# Fitting a minibinder to an MmcQ/YjbR protein

The surface this binder covers is mostly loops, with a few strands among them, and it mixes aromatic rings with charged side chains. It belongs to an MmcQ/YjbR family DNA-binding protein from Bacillota. All structures here are computed, so every binding effect is a prediction rather than a measurement.

Target: MERGEIFREIEKFGGAVYDHPFEEDAETAVLRHAHTRRWFGVWIRVPKRYFGEGEGGEFCLNVKCPPDLSAALRQNYAAVLPAWHMNKLHWVTLRLHGDLPDGEIAQLLRLSYDMTLPRRQPRPPFG

Starting binder, 65 residues: MRKFTLEEIQLMVLAFLIFADRGAFSSEQFEKIRAFLLELIRASEEDDPDDEEYEELYENLQEEV

Structure prediction before any mutation:
């Protein structure tokens, strides 16, 4: 799944924008809710050593993910790893050219967008 | 002094980690900046204690070496 396809995919959400927050690093892109500015994705260059694959870098997508789903995905897909530079319990790094199909990448991107929407309930019903 | 929003802190943390990975800081500089950002997260969390993102940022930055 290519960069342009990711940006086109989030346009379908109706409330998503992206920007490049760093002048010296025009490659890093943040995917955010237009209204709240909350992050739901990061397009970022990850060193290939993070995957045990020698030198160089690879553009990946960080998305927010429920911890139990994150653990299951990391177990089942080599393309799903603990997030590079983000919280490793609540975010995952997705490799875009590995064993994770484009349809699954799109679904995980939508899930991250949906779970970072403003909550209608004051707090979770566990306490 | 002006308090920082969650978004501003998220941006500072990501920038710090990206540039640290690129060798921008000595070990001493890294630890000083890391300590400052950890304190900043805690101070800003007091204004919005229900936002789980502050704890996520704290945990992310605390786990970096």
């Amino acid at each position: 799944m290519e960069r342009g396809e990711i940006f086109r995919e989030i346009e379908k959400f109706g409330g998503a924008v992206y920007d490049h927050p760093f002048e010296e690093d025009a490659e890093t892109a943040v995917l955010r809710h237009a209204h709240t500015r909350r992050w739901f994705g990061v397009w970022i260059r990850v060193p290939k050593r993070y995957f045990g694959e020698g030198e160089g870098g690879e553009f990946c997508l960080n998305v927010k993910c429920p911890p139990d789903l994150s653990a299951a995905l990391r177990q089942n897909y080599a393309a799903v790893l603990p997030a590079w530079h983000m919280n490793k319990l609540h975010w995952v790094t997705l490799r875009l050219h590995g064993d994770l199909p484009d349809g699954e990448i799109a679904q995980l991107l939508r899930l991250s967008y949906d779970m970072t929407l403003p909550r209608r309930q004051p707090r979770p019903p566990f306490g | 002094m002006r308090k920082f929003t969650l978004e501003e802190i998220q941006l500072m943390v990501l920038a710090f980690l990206i540039f640290a990975d690129r060798g921008a800081f000595s070990s001493e500089q890294f630890e000083k900046i890391r300590a400052f950002l950890l304190e900043l997260i805690r101070a800003s969390e007091e204004d919005d204690p229900d936002d789980e993102e502050y704890e996520e940022l704290y945990e992310n930055l605390q786990e970096e070496v």

The binder meets the target mainly through helices 1 and 3. Each step mutates the binder and compares the result with the baseline, the best design so far.

## Helix 1 and the target's arginines

Problem 1: Binder Glu7 forms salt bridges with target Arg32 and Arg37, while Asp21 rests against target Trp84. Does the p.Glu7Asp, p.Asp21Tyr variant gain or lose affinity?

Solution: It loses a great deal of predicted affinity, and the model cannot place it reliably. Aspartate keeps the charge at 7, so swapping a small acid for a bulky ring at 21 is the likelier cause.

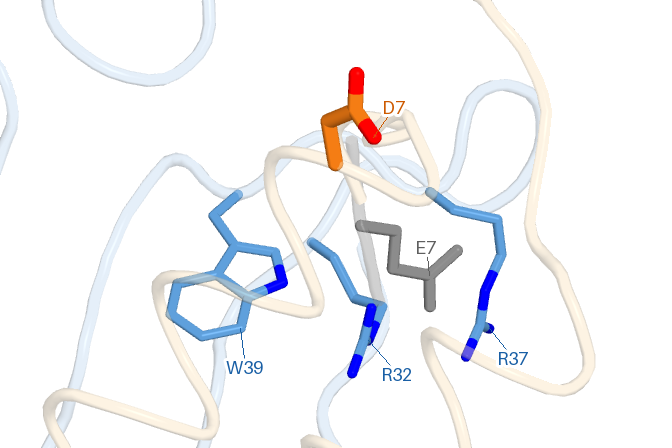
Binder p.Glu7Asp, laid onto the baseline's pose near Arg32, Arg37 and Trp39, with the old side chain gray, the new one orange and target residues blue. Here and below, any dashes link polar atoms that lie close in one sampled model; the description keeps to bonds found in a majority of the models.

Problem 2: Besides Glu7 at the arginines, the binder has Leu14 against target Phe22 and Trp39. Which way does affinity move with p.Glu7Lys and p.Leu14Thr?

Solution: Predicted affinity falls sharply, with no dependable binding position. Lysine brings positive charge toward arginines, and threonine offers the rings less nonpolar surface. Either could be responsible.

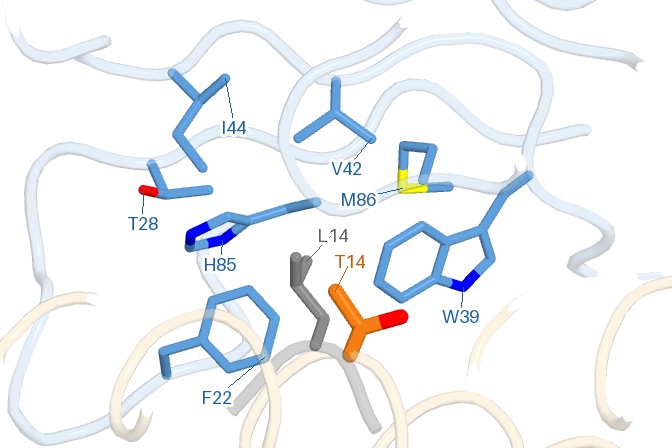
Binder p.Leu14Thr with target Phe22, Trp39, Ile44 and His85.

## The His85 loop and the aromatic patch

Problem 3: Binder Arg22 pairs with target Asp25. Asn60 hydrogen-bonds to the backbone of target His85 and lies against Met86 and Asn87. Do p.Arg22His and p.Asn60Glu make the binder stick better?

Solution: No, predicted binding worsens. His22 has no lasting contact. Glu60 touches target His85, Met86 and Asn87 and gains a salt bridge to Lys88, but gives up the backbone bond. The new charge pair apparently fails to repay what is lost.

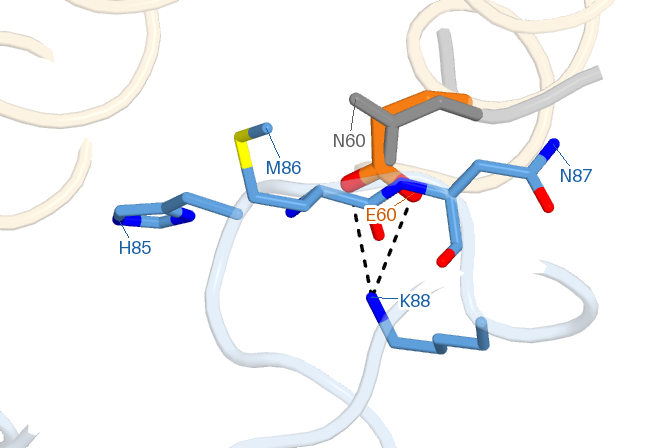
Binder p.Asn60Glu with target His85, Met86, Asn87 and Lys88.

Problem 4: Binder Gln10 leans on target Trp39, and Ala15 on target Phe22. After p.Gln10Val and p.Ala15Val, does the binder attach better?

Solution: No, it is predicted to attach far less well, and its placement becomes uncertain. Valine branches next to the backbone, which suits helices poorly. It may also be too short at 10 or too wide at 15.

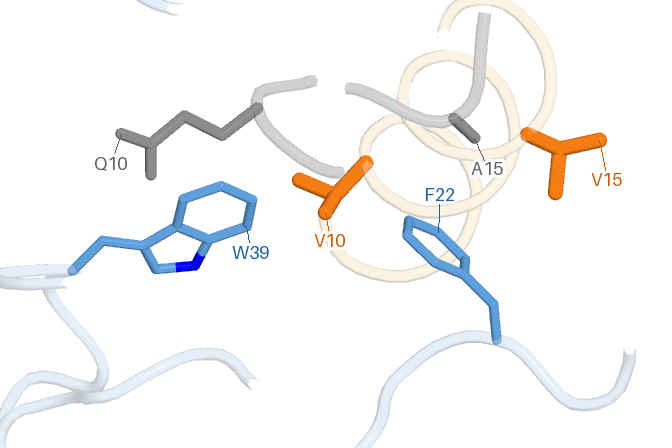
Binder p.Gln10Val and p.Ala15Val, laid onto the baseline's pose beside target Phe22 and Trp39.

Problem 5: Binder Leu14 meets target Phe22 and Trp39. Glu56 pairs with target Lys64, makes a backbone hydrogen bond with Asn87, and touches both Asn87 and His90. What do p.Leu14Ile and p.Glu56Tyr do to the strength of the complex?

Solution: They weaken it greatly in the prediction, leaving no trustworthy arrangement. Tyrosine cannot replace the salt bridge, and isoleucine, though as large as leucine, may have an awkward shape for this spot.

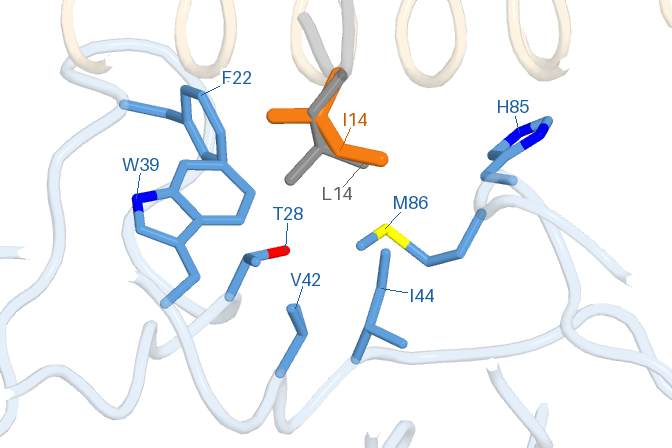
Binder p.Leu14Ile with target Phe22, Trp39, Ile44 and His85.

Problem 6: Binder Leu11 and Leu14 share target Phe22 and Trp39, and Leu11 also reaches Pro21. Would p.Leu11Tyr with p.Leu14Arg be a step backward?

Solution: Yes, predicted binding is much worse, and the model finds no convincing fit. A larger ring and a charged side chain plausibly crowd this nonpolar patch.

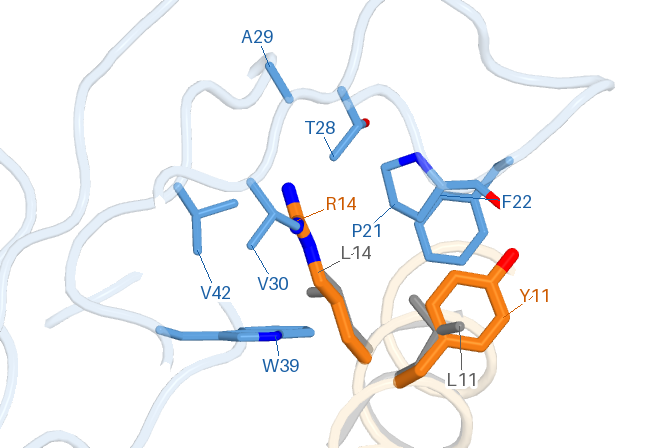
Binder p.Leu14Arg and p.Leu11Tyr, laid onto the baseline's pose near target Pro21, Phe22 and Trp39.

Problem 7: Binder Glu59 hydrogen-bonds to target Asn87, and Leu14 sits against the same aromatic pair. Does a variant with p.Leu14Thr and p.Glu59Leu gain or lose affinity?

Solution: It loses heavily in the prediction, again without a reliable position. Leucine's side chain cannot hydrogen-bond to Asn87. Still, Leu14 has changed with several different partners and always fared badly, which suggests that it matters.

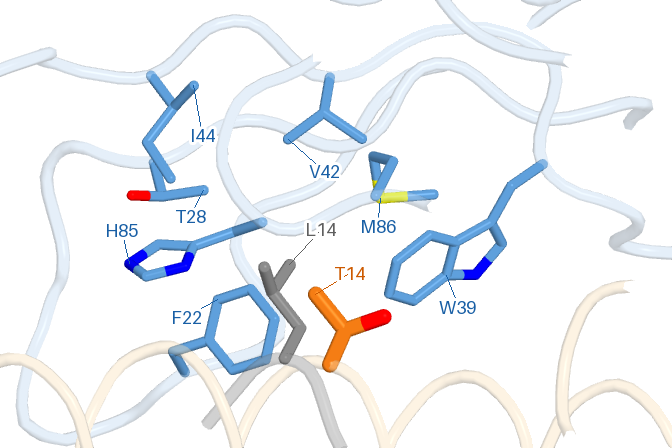
Binder p.Leu14Thr among target Phe22, Trp39, Val42 and Ile44.

## Around Asp25, Trp39 and Met86

Problem 8: Binder Ala15 contacts target Phe22, and Arg22 bridges to target Asp25. Do p.Ala15Gly and p.Arg22Lys raise or lower affinity?

Solution: Neither; predicted affinity is about unchanged, and the baseline stays. Lys22 keeps the salt bridge, while Gly15 only grazes Phe22. Binder Ile18 picks up target Thr28, and Phe19 picks up Glu24 and Asp25, but Asp21 leaves Trp84. Keeping the charge at 22 probably helps preserve the balance.

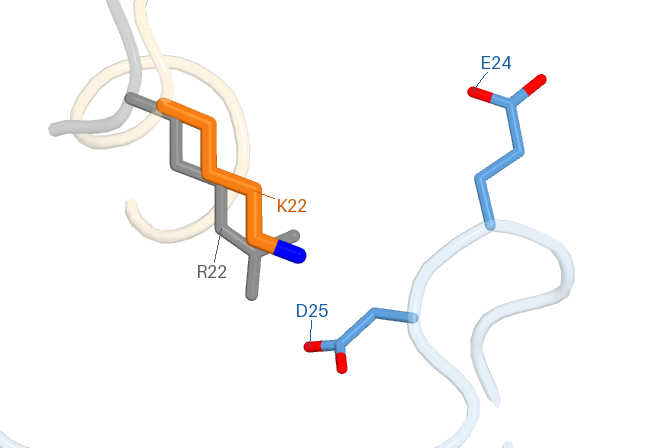
Binder p.Arg22Lys with target Glu24 and Asp25.

Problem 9: Binder Glu7 pairs with target Arg32 and Arg37, and Asn60 bonds to the target's His85 backbone beside Met86 and Asn87. Do p.Glu7Asp and p.Asn60Leu help the binder stick?

Solution: Yes, predicted binding improves, and both mutations enter the baseline. Asp7 keeps the salt bridges and adds a hydrogen bond to target Trp39. Leu60 nestles against His85 and Met86, although binder Glu53 loses its packing against target Arg38.

A shorter acid may fit better at 7, and leucine may suit the nonpolar Met86 better than glutamate does. Neither can claim the gain alone, but this result casts more suspicion on Tyr21 in step 1.

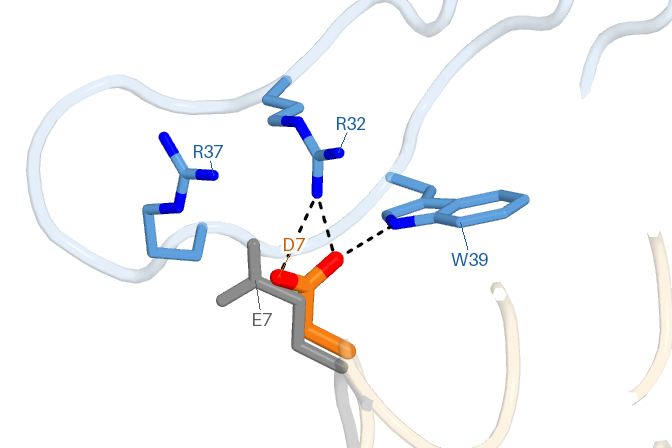
Binder p.Glu7Asp with target Arg32, Arg37 and Trp39.

## The patch around Phe22 and Ile44

Problem 10: In this baseline, binder Leu11 touches target Pro21 and Trp39, and Ile18 touches Phe22 and Ile44. Phe19 and Glu52 have no regular partners. Does the binder attach better after p.Leu11Val, p.Ile18Leu, p.Phe19Gln and p.Glu52Pro?

Solution: Yes, it is predicted to attach better, and all four carry forward. Val11 meets target Pro21, Phe22 and Trp39. Leu18 retains only Phe22, Gln19 brushes Glu24, and Pro52 stays clear of the target.

Elsewhere, binder Leu14 now reaches target Ile44 and His85, and Asp21 hydrogen-bonds to His85. The smaller side chain at 11 may let helix 1 settle more snugly, though no single mutation is isolated.

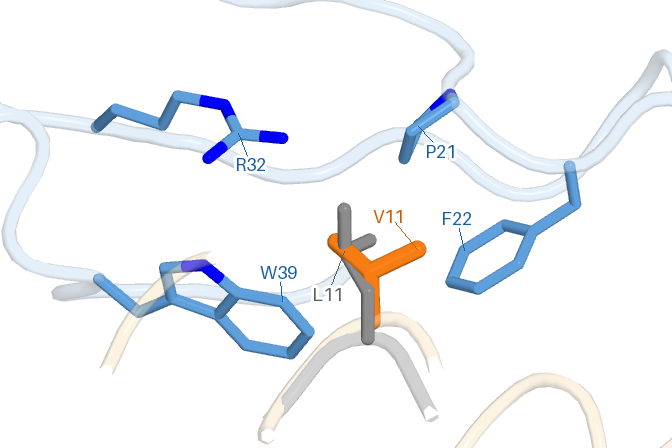
Binder p.Leu11Val with target Pro21, Phe22, Arg32 and Trp39.

Problem 11: Binder Leu14 now contacts target Phe22, Trp39, Ile44 and His85, while Arg22 just skims Glu24 and Asp25. How do p.Leu14Phe and p.Arg22Asp affect the complex?

Solution: The predicted complex is much weaker. Phe14 adds target Val42 and Met86, and binder Leu18 gains Ile44. However, Asp22 has no steady partner, and Asp21 loses its bond to His85. The ring may wedge the helix out of place, or the target's acidic loop may repel Asp22. More contacts need not mean a better fit.

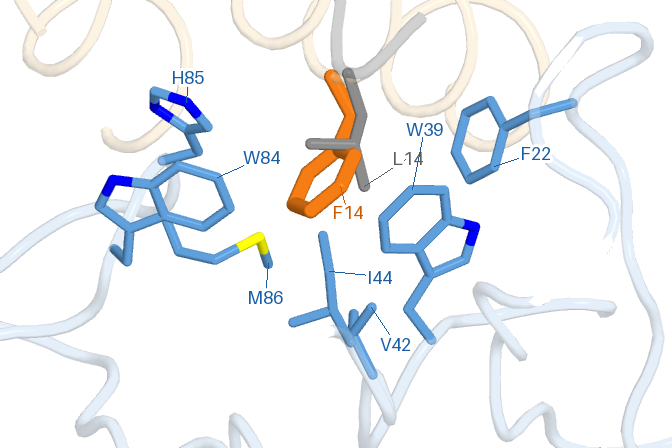
Binder p.Leu14Phe with target Phe22, Trp39, Val42, Ile44, His85 and Met86.

## The flanks of the interface

Problem 12: Binder Asp7 pairs with target Arg32 and Arg37 and hydrogen-bonds to Trp39. Leu17 lies on target His85. Would p.Asp7Glu with p.Leu17Thr be a step backward?

Solution: Yes, a large one in the prediction. Glu7 touches target Arg37, Arg38 and Trp39, but its salt bridge now goes to Arg38. Thr17 touches and hydrogen-bonds to His85, while Asp21 loses its own bond there. Binder Leu18 gains target Ile44 and His85, and Glu53 packs against Arg38. Trading established polar partners for new ones probably outweighs that extra packing.

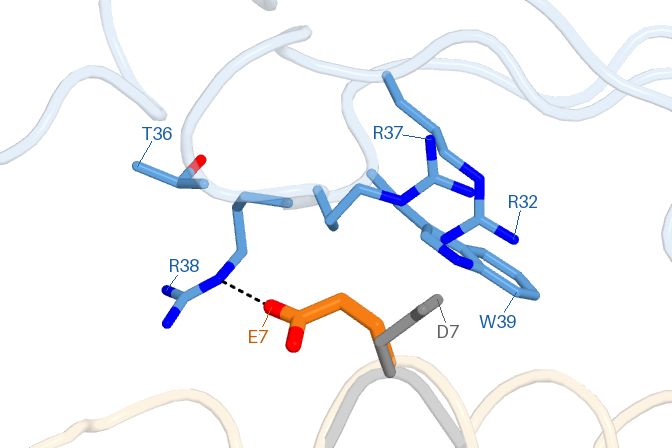
Binder p.Asp7Glu with target Arg32, Arg37, Arg38 and Trp39.

Problem 13: Binder Gln19 brushes target Glu24, and Glu64, in the binder's tail, pairs with target Lys88. Does the p.Gln19Met, p.Glu64Gln variant gain or lose affinity?

Solution: Neither; predicted affinity stays about level, and the baseline stands. Neither new residue holds a contact. The tail's salt bridge seems to be worth little, perhaps because it is exposed and mobile.

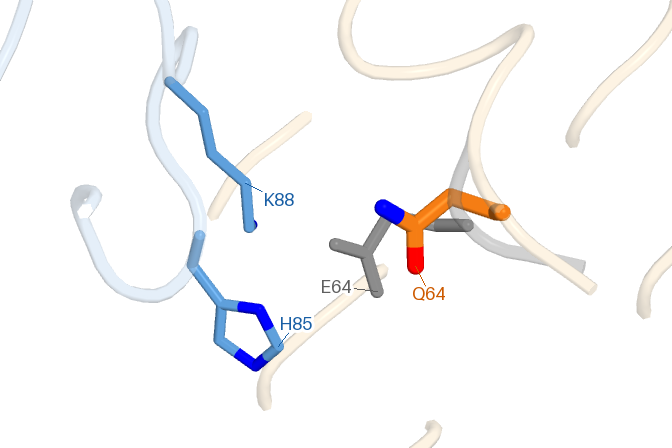
Binder p.Glu64Gln with target His85 and Lys88.

Problem 14: Binder Leu6 makes glancing contact with target Arg38, and Ala15 rests on target Phe22. Which way do p.Leu6Pro and p.Ala15Gly move affinity?

Solution: Predicted affinity rises, and both join the baseline. The contacts do not explain it: Pro6 and Gly15 only graze those same partners, and Asp7 loses its salt bridge to Arg37 and its bond to Trp39. Proline may steady the start of helix 1, or glycine may leave room for Phe22.

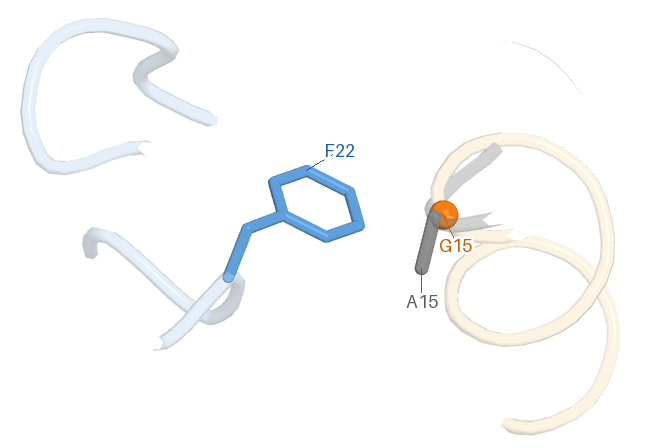
Binder p.Ala15Gly beside target Phe22.

## Around Arg38 and Lys64

Problem 15: Binder Pro6 lightly touches target Arg38, and Glu59 hydrogen-bonds to target Asn87. Do p.Pro6Trp and p.Glu59Leu make the binder stick better?

Solution: No, predicted binding is far worse. Trp6 lies against target Arg38 and Trp39. Binder Asp7 regains its Trp39 bond, Gln10 reaches Met86, and Leu18 reaches Thr28. But Leu59 holds no contact, and Glu56 loses its salt bridge to target Lys64. Loosening helix 3 may cost more than helix 1 gains.

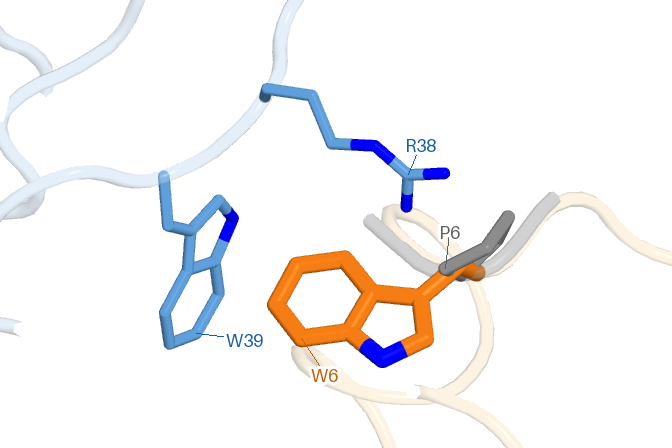
Binder p.Pro6Trp with target Arg38 and Trp39.

Problem 16: Binder Asp21 contacts target Trp84 and hydrogen-bonds to His85, while Asp48 has no steady partner. Asp51 and Glu53 pair with target Arg38, and Glu53 also with Lys64. Does the binder attach better after p.Asp21Pro, p.Asp48Gly, p.Asp51Met and p.Glu53Gln?

Solution: No, it is predicted to attach much less well, and the model cannot settle on a placement. Removing acids opposite a basic surface likely hurts, and proline may distort helix 1.

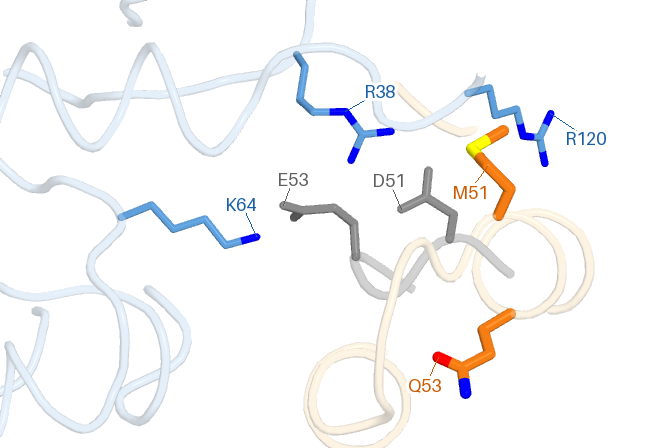
Binder p.Glu53Gln and p.Asp51Met, laid onto the baseline's pose near target Arg38, Lys64 and Arg120.

## What this target wants

The best design comes from step 14, with a confidently modelled interface and far better predicted binding than the start. It carries p.Leu6Pro, p.Glu7Asp, p.Leu11Val, p.Ala15Gly, p.Ile18Leu, p.Phe19Gln, p.Glu52Pro and p.Asn60Leu.

Final binder: MRKFTPDEIQVMVLGFLLQADRGAFSSEQFEKIRAFLLELIRASEEDDPDDPEYEELYELLQEEV

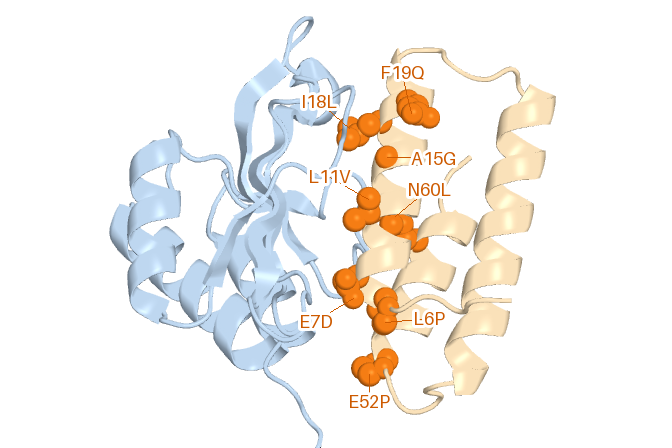
The final complex, with the target pale blue, the binder pale orange and side chains that differ from the start as orange spheres.

Because mutations always come in groups, each preference is an inference. The predictions favor a nonpolar face of moderate size on helix 1. Binder Val11, Leu14 and Leu18 gather around target Phe22, with Leu14 also spanning Trp39, Ile44 and His85. Gln10 lies against Trp39, and position 15 stays tiny. Binder Leu17 and Leu60 cover target His85, with Leu60 extending to Met86.

Around that core, the predictions favor acids: binder Asp7 for target Arg32, Asp21 for His85, Asp51 and Glu53 for Arg38, Glu53 and Glu56 for Lys64, and Glu59 for Asn87. Position 22 appears to suit arginine or lysine, beside the target's acidic loop. Positions 19 and 64 look forgiving.

The predictions argue against replacing Leu14, putting large rings at 6, 11 or 21, reversing the charge at 7 or 22, and stripping helix 3 of the acids that face the target.